How does an antibody grip a surface where greasy side chains lie among charged ones? Covering a leucine helps exclude water, but covering a lysine or an aspartate costs energy unless a polar partner is waiting. That is the problem posed by this site on a MoaD/ThiS family protein from Lactobacillaceae.

The target sequence: MVTVQLRGIAEGRLGVNHIAYDLRLGSKVKDMIKKVVSLDEDLKHNIFNTTLNEPRKLCRVLVNGELAQFNQTLKTTDSVALVGVVTCDG

The starting antibody Fv: VH: EVQLVESGGGLVQPGGSLRLSCAASGFTSNYYYIHWVRQAPGKGLEWVAVILMHKGPTAYADSVKGRFTISADTSKNTAYLQMNSLRAEDTAVYYCAREPLFTGHGLDYWGQGTLVTVSS VL: DIQMTQSPSSLSASVGDRVTITCRASQDISYFLAWYQQKPGKAPKLLIYSADTLQSGVPSRFSGSGSGTDFTLTISSLQPEDFATYYCQQYFDTPWTFGQGTKVEIK

Binder residues are marked HC (heavy chain) or LC (light chain), and unmarked residues belong to the target. Numbering is sequential along each chain. Every structure and binding effect here is computed, and none is measured at the bench. Each variant is built on and compared with the reference, the best design so far.

Are HC Y33D, LC Y31M and LC D52F likely to make the binder stickier?

Prediction: No, likely far less sticky. In the reference, HC Tyr33 rests against Leu39, LC Tyr31 hydrogen-bonds to Ser27 and the backbone of Asp22 and Arg24, and LC Asp52 forms a salt bridge with Arg24. The variant yields no reliable pose, so the damage cannot be traced.

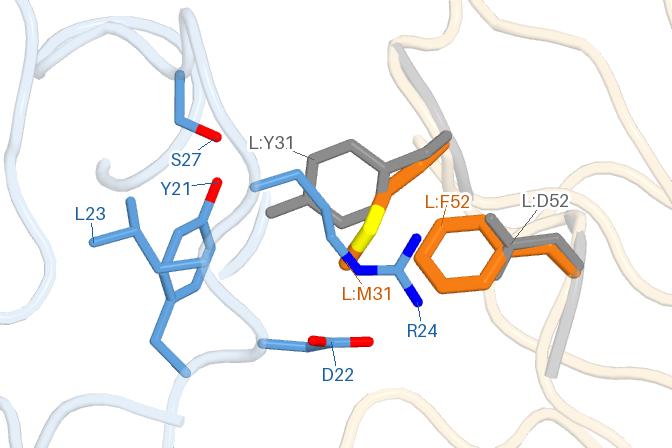
LC Y31M and D52F overlaid on the reference pose near Asp22, Arg24 and Ser27, with old side chains gray, new ones orange and target residues blue. These views use one predicted model apiece and draw its polar contacts as dashes; the discussion ignores those that don't recur across predictions.

Can HC T58A, LC F32Y and LC T94I be regarded as beneficial?

Prediction: No, they are strongly detrimental in the model. Beforehand, HC Thr58 makes a backbone hydrogen bond with Glu41, LC Phe32 lies against Tyr21 and Lys35, and LC Thr94 touches Leu39 and bonds to the Ser38 backbone. Isoleucine lacks threonine's hydroxyl, which may matter, but there is no trustworthy pose to inspect.

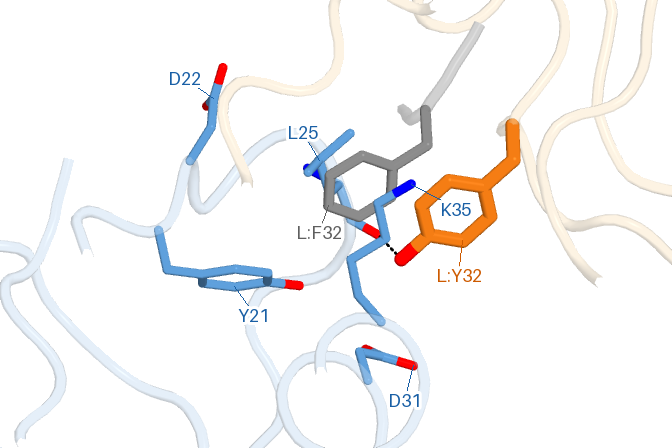
LC F32Y near Tyr21, Leu25 and Lys35.

What would you expect from HC Y33R, HC E99Q and LC D52W?

Prediction: Expect much weaker binding. A charge replaces the ring beside Leu39, Arg24 loses its acidic partner, and HC Glu99, which only grazes the target, becomes neutral. Again the model cannot place the binder with confidence.

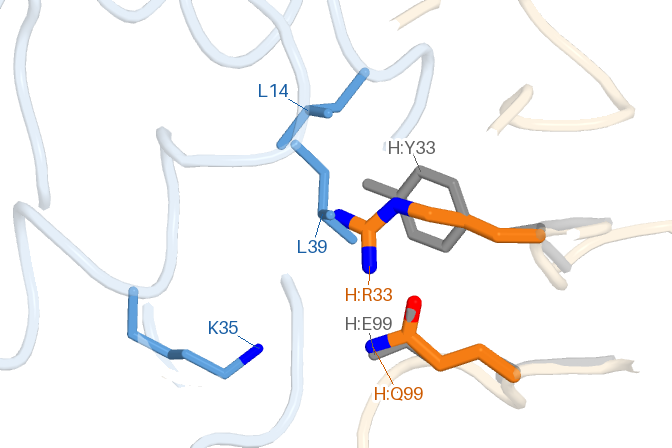
HC Y33R and E99Q overlaid on the reference pose near Leu14, Lys35 and Leu39.

Is LC F32N likely to make the binder stickier?

Prediction: Yes, likely stickier. The phenylalanine only presses against Tyr21 and Lys35, whereas asparagine hydrogen-bonds to Lys35 and the Leu25 backbone. A small amide probably suits this polar spot better than a ring, even though neighbouring contacts with Asp22 are lost. This variant becomes the reference.

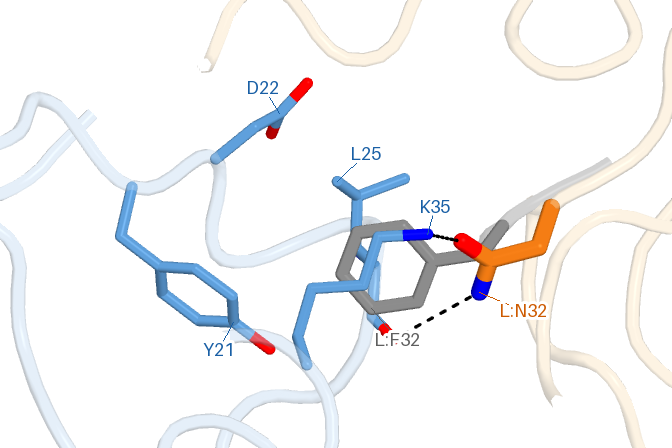
LC F32N near Tyr21, Leu25 and Lys35.

Can HC Y31H, P57N and E99T be regarded as beneficial?

Prediction: Yes, they are beneficial in the model. HC Pro57 sits against Arg13 and Asp40 but cannot donate a hydrogen bond. Asparagine keeps that contact and bonds to both Asp40 and the Arg13 backbone, while HC Lys55 gains a bond to the Gly12 backbone. HC His31 only brushes the target, and HC Thr99 has no lasting contact. The new bonds are a plausible explanation, though no mutation is tested alone. All three join the reference.

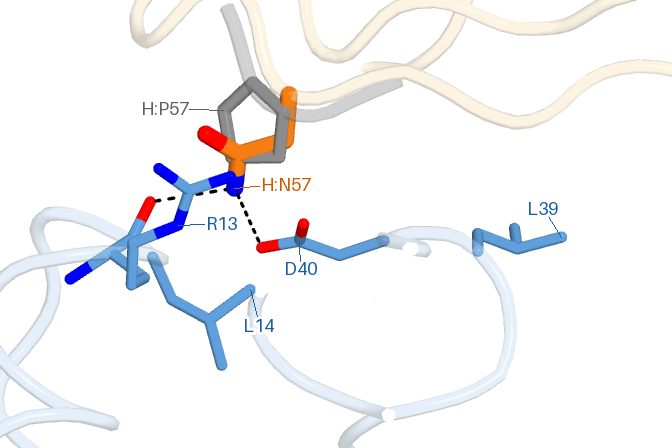
HC P57N near Arg13 and Asp40.

What would you expect from HC L101T, F102Y and G104I?

Prediction: Expect much weaker binding. HC Tyr102 leaves the phenylalanine's contacts with Leu14 and Val36 to lie along His18, Ile19 and Ala20. HC Ile104 reaches Lys35 and Leu39, and HC Thr101 still meets Val16, though with a smaller, more polar side chain. These contacts do not readily explain the loss.

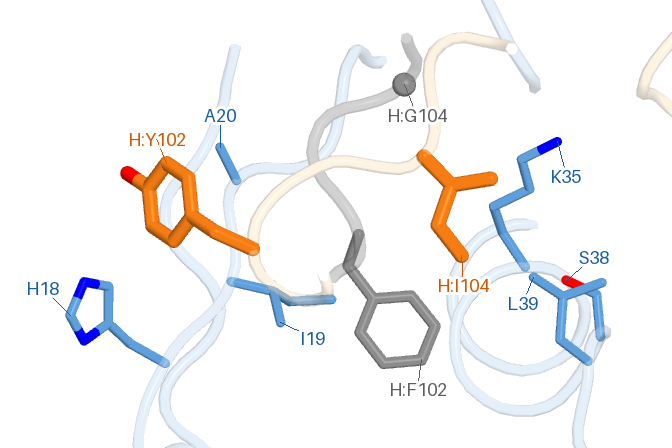
HC F102Y and G104I near Ile19, Ala20, Lys35 and Leu39, with the reference overlaid on the new pose.

Are LC Y31H, D52G and F92L likely to make the binder stickier?

Prediction: No, likely about unchanged. Glycine gives up the salt bridge to Arg24, but LC His31 and LC Thr53 gain hydrogen bonds to that residue, perhaps compensating. LC Leu92 makes only glancing contact, like the phenylalanine before it. The reference stays.

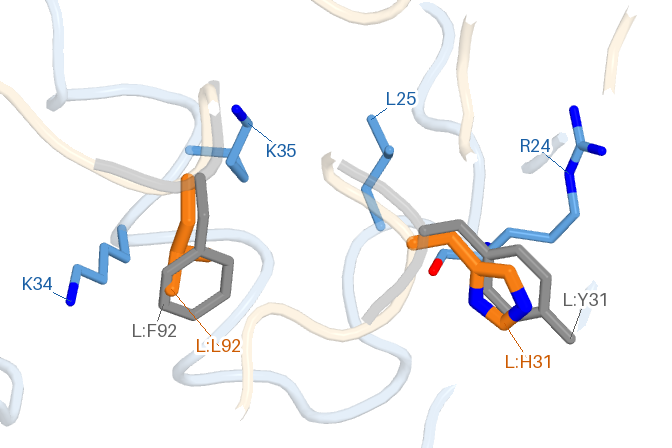
LC Y31H and F92L near Arg24, Lys34 and Lys35.

Can HC T58Q, HC A59H and LC Y31D be regarded as beneficial?

Prediction: No, they are computed to be strongly detrimental. LC Asp31 gains salt bridges to Arg24 and Lys35. However, HC Gln58 loses the backbone bond to Glu41, HC His59 lacks the alanine's contact with Leu39, and neighbours slip off Arg13 and Leu39. The added charge pairs apparently cannot make up for the other changes.

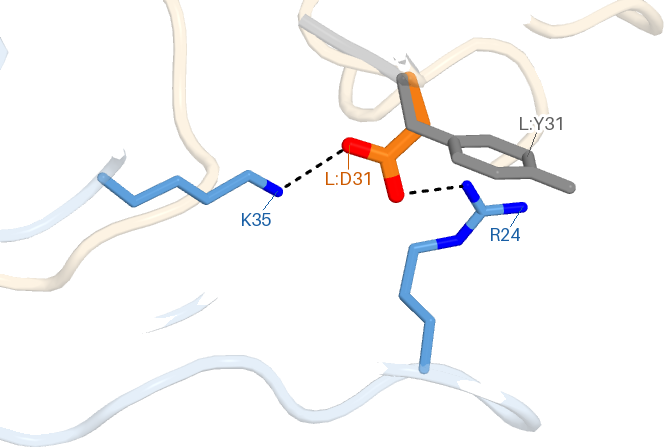
LC Y31D near Arg24 and Lys35, with the reference overlaid on the new pose.

What would you expect from HC H35L, N57K and F102Y?

Prediction: Expect much weaker binding. The mutations replace a histidine touching Leu39, the amide bonded to Arg13 and Asp40, and a phenylalanine among hydrophobic residues. Lysine might be unwelcome beside Arg13, but without a dependable pose that remains a guess.

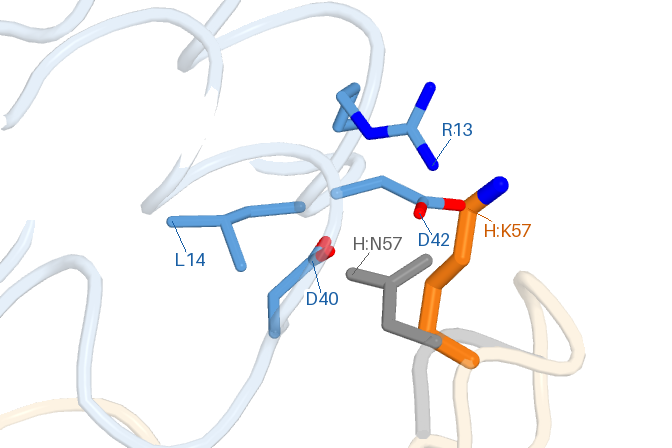
HC N57K near Arg13, Asp40 and Asp42.

Is HC L101V likely to make the binder stickier?

Prediction: No, likely far less sticky. Leucine nestles against Val16, while the shorter valine only skims Val16 and Ile19. Both are hydrophobic, so reach and shape seem to matter. This also casts suspicion on the earlier HC L101T, which introduces a valine-like shape.

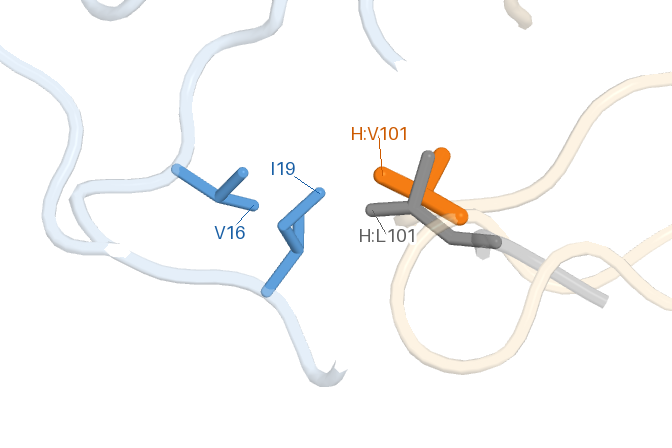
HC L101V near Val16 and Ile19.

Can HC F102Y, HC G104I and LC S30D be regarded as beneficial?

Prediction: Yes, they are beneficial in the model. HC Tyr102 again lies along His18, Ile19 and Ala20, with a backbone hydrogen bond to Ala20. HC Ile104 covers Lys35 and Leu39, which glycine could not, and its backbone bonds to Lys35. LC Asp30 loses serine's bond to the Arg24 backbone and sits near the like-charged Asp31, so its contacts suggest no advantage.

The same HC pair fares badly alongside HC L101T. Here HC Leu101 remains and also reaches Leu14, suggesting that the pair pays off with leucine in place, though a role for LC S30D cannot be excluded. All three mutations enter the reference.

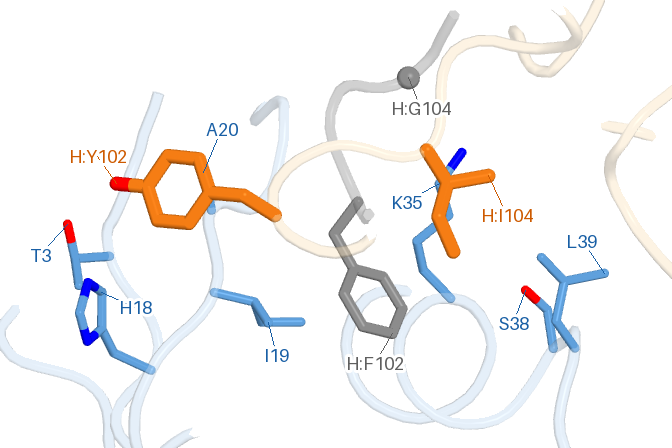
HC F102Y and G104I near His18, Ile19, Ala20, Lys35 and Leu39.

What would you expect from LC Y31W?

Prediction: Expect roughly unchanged binding. Tryptophan gives up the tyrosine's packing and hydrogen bond at Asp22 but still rests on Arg24. The Asp22 contacts therefore look dispensable. The reference keeps tyrosine.

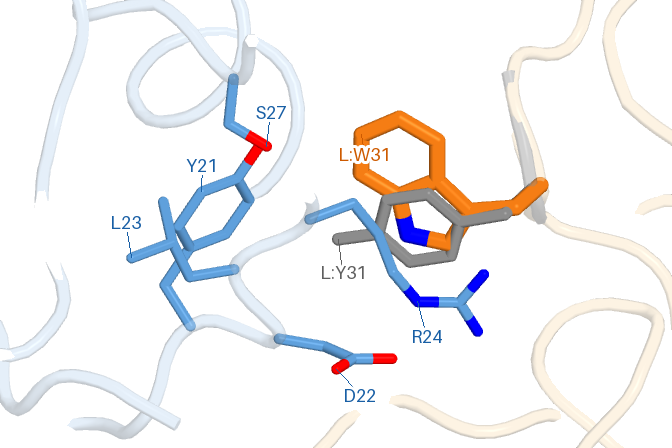
LC Y31W near Asp22 and Arg24.

Are HC Y33I, HC H35N and LC T94Q likely to make the binder stickier?

Prediction: No, likely far less sticky. All three original residues press against Leu39, and their replacements touch it faintly at best. The hydrogen bonds from LC Thr94 to Glu41 and Lys44 also vanish. Uncovering Leu39 is a plausible cause.

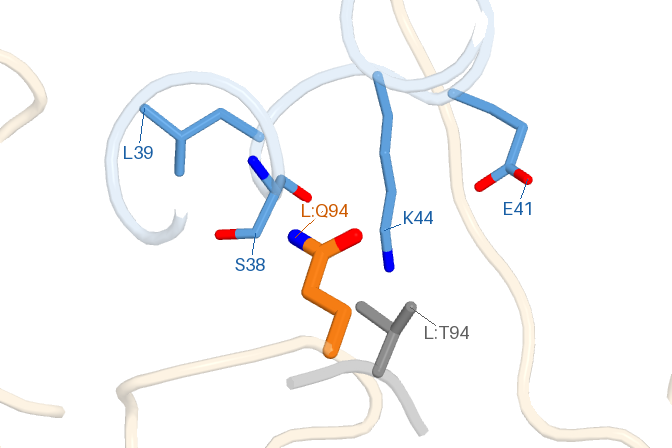
LC T94Q near Leu39, Glu41 and Lys44.

Can HC N57Y, LC T94I and LC W96L be regarded as beneficial?

Prediction: No, they are strongly detrimental in the model. Both new LC residues still meet Leu39, and HC Tyr57 still meets Arg13, but the hydrogen bonds to Arg13, Asp40, Glu41 and Lys44 disappear. Packing alone seems a poor substitute along this charged rim.

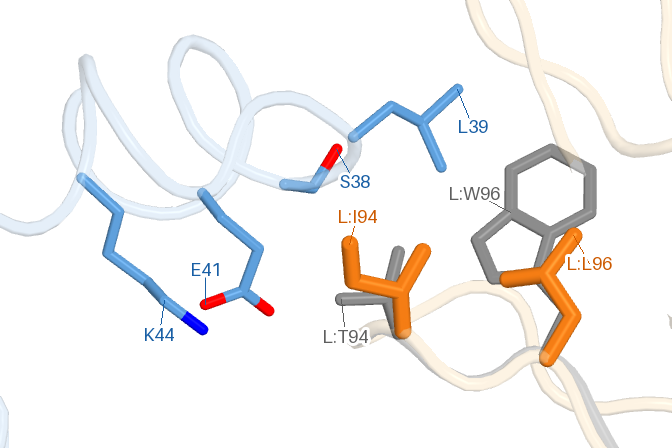
LC T94I and W96L near Leu39, Glu41 and Lys44.

What would you expect from HC Y33R?

Prediction: Expect much weaker binding. Arginine still touches Leu39, but the neighbouring CDR-H3 loop loses contacts with Met1, Leu14 and Ala20. A flexible, charged side chain probably fits here less well than a flat ring, consistent with the poor showing of every variant that replaces this tyrosine.

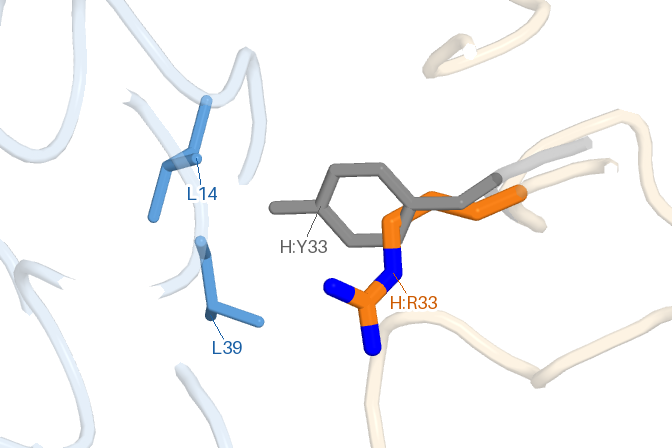
HC Y33R near Leu14 and Leu39.

The best design combines HC Y31H, P57N, E99T, F102Y and G104I with LC S30D and F32N, and is predicted to bind far better than the starting antibody.

Its sequence: VH: EVQLVESGGGLVQPGGSLRLSCAASGFTSNHYYIHWVRQAPGKGLEWVAVILMHKGNTAYADSVKGRFTISADTSKNTAYLQMNSLRAEDTAVYYCARTPLYTIHGLDYWGQGTLVTVSS VL: DIQMTQSPSSLSASVGDRVTITCRASQDIDYNLAWYQQKPGKAPKLLIYSADTLQSGVPSRFSGSGSGTDFTLTISSLQPEDFATYYCQQYFDTPWTFGQGTKVEIK

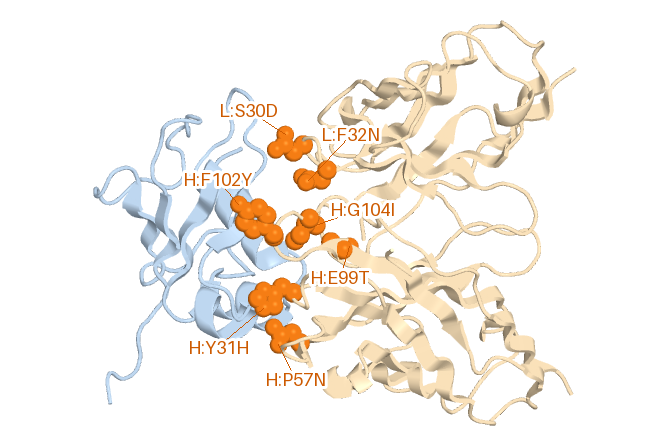
The whole complex, with the target pale blue, the binder pale orange and side chains that differ from the start as orange spheres.

For this target, the predictions favor close hydrophobic cover bordered by hydrogen bonds. Leu39 is enclosed by HC Tyr33, HC His35, HC Ile104, LC Thr94 and LC Trp96, while Leu14 and Val16 take a full-length leucine at HC 101. The clearest single-mutation evidence supports the ring at HC 33, that leucine, and a small amide at LC 32 facing Lys35.

Evidence from combined mutations also favors asparagine at HC 57 for Arg13 and Asp40, threonine at LC 94 for Glu41 and Lys44, and tyrosine at HC 102 along the strand bearing Ala20. The region around Arg24 looks more forgiving, accepting different aromatic side chains at LC 31. The predictions argue against shortening HC Leu101, putting a charge at HC 33, stripping cover from Leu39, or trading the rim's hydrogen bonds for packing alone.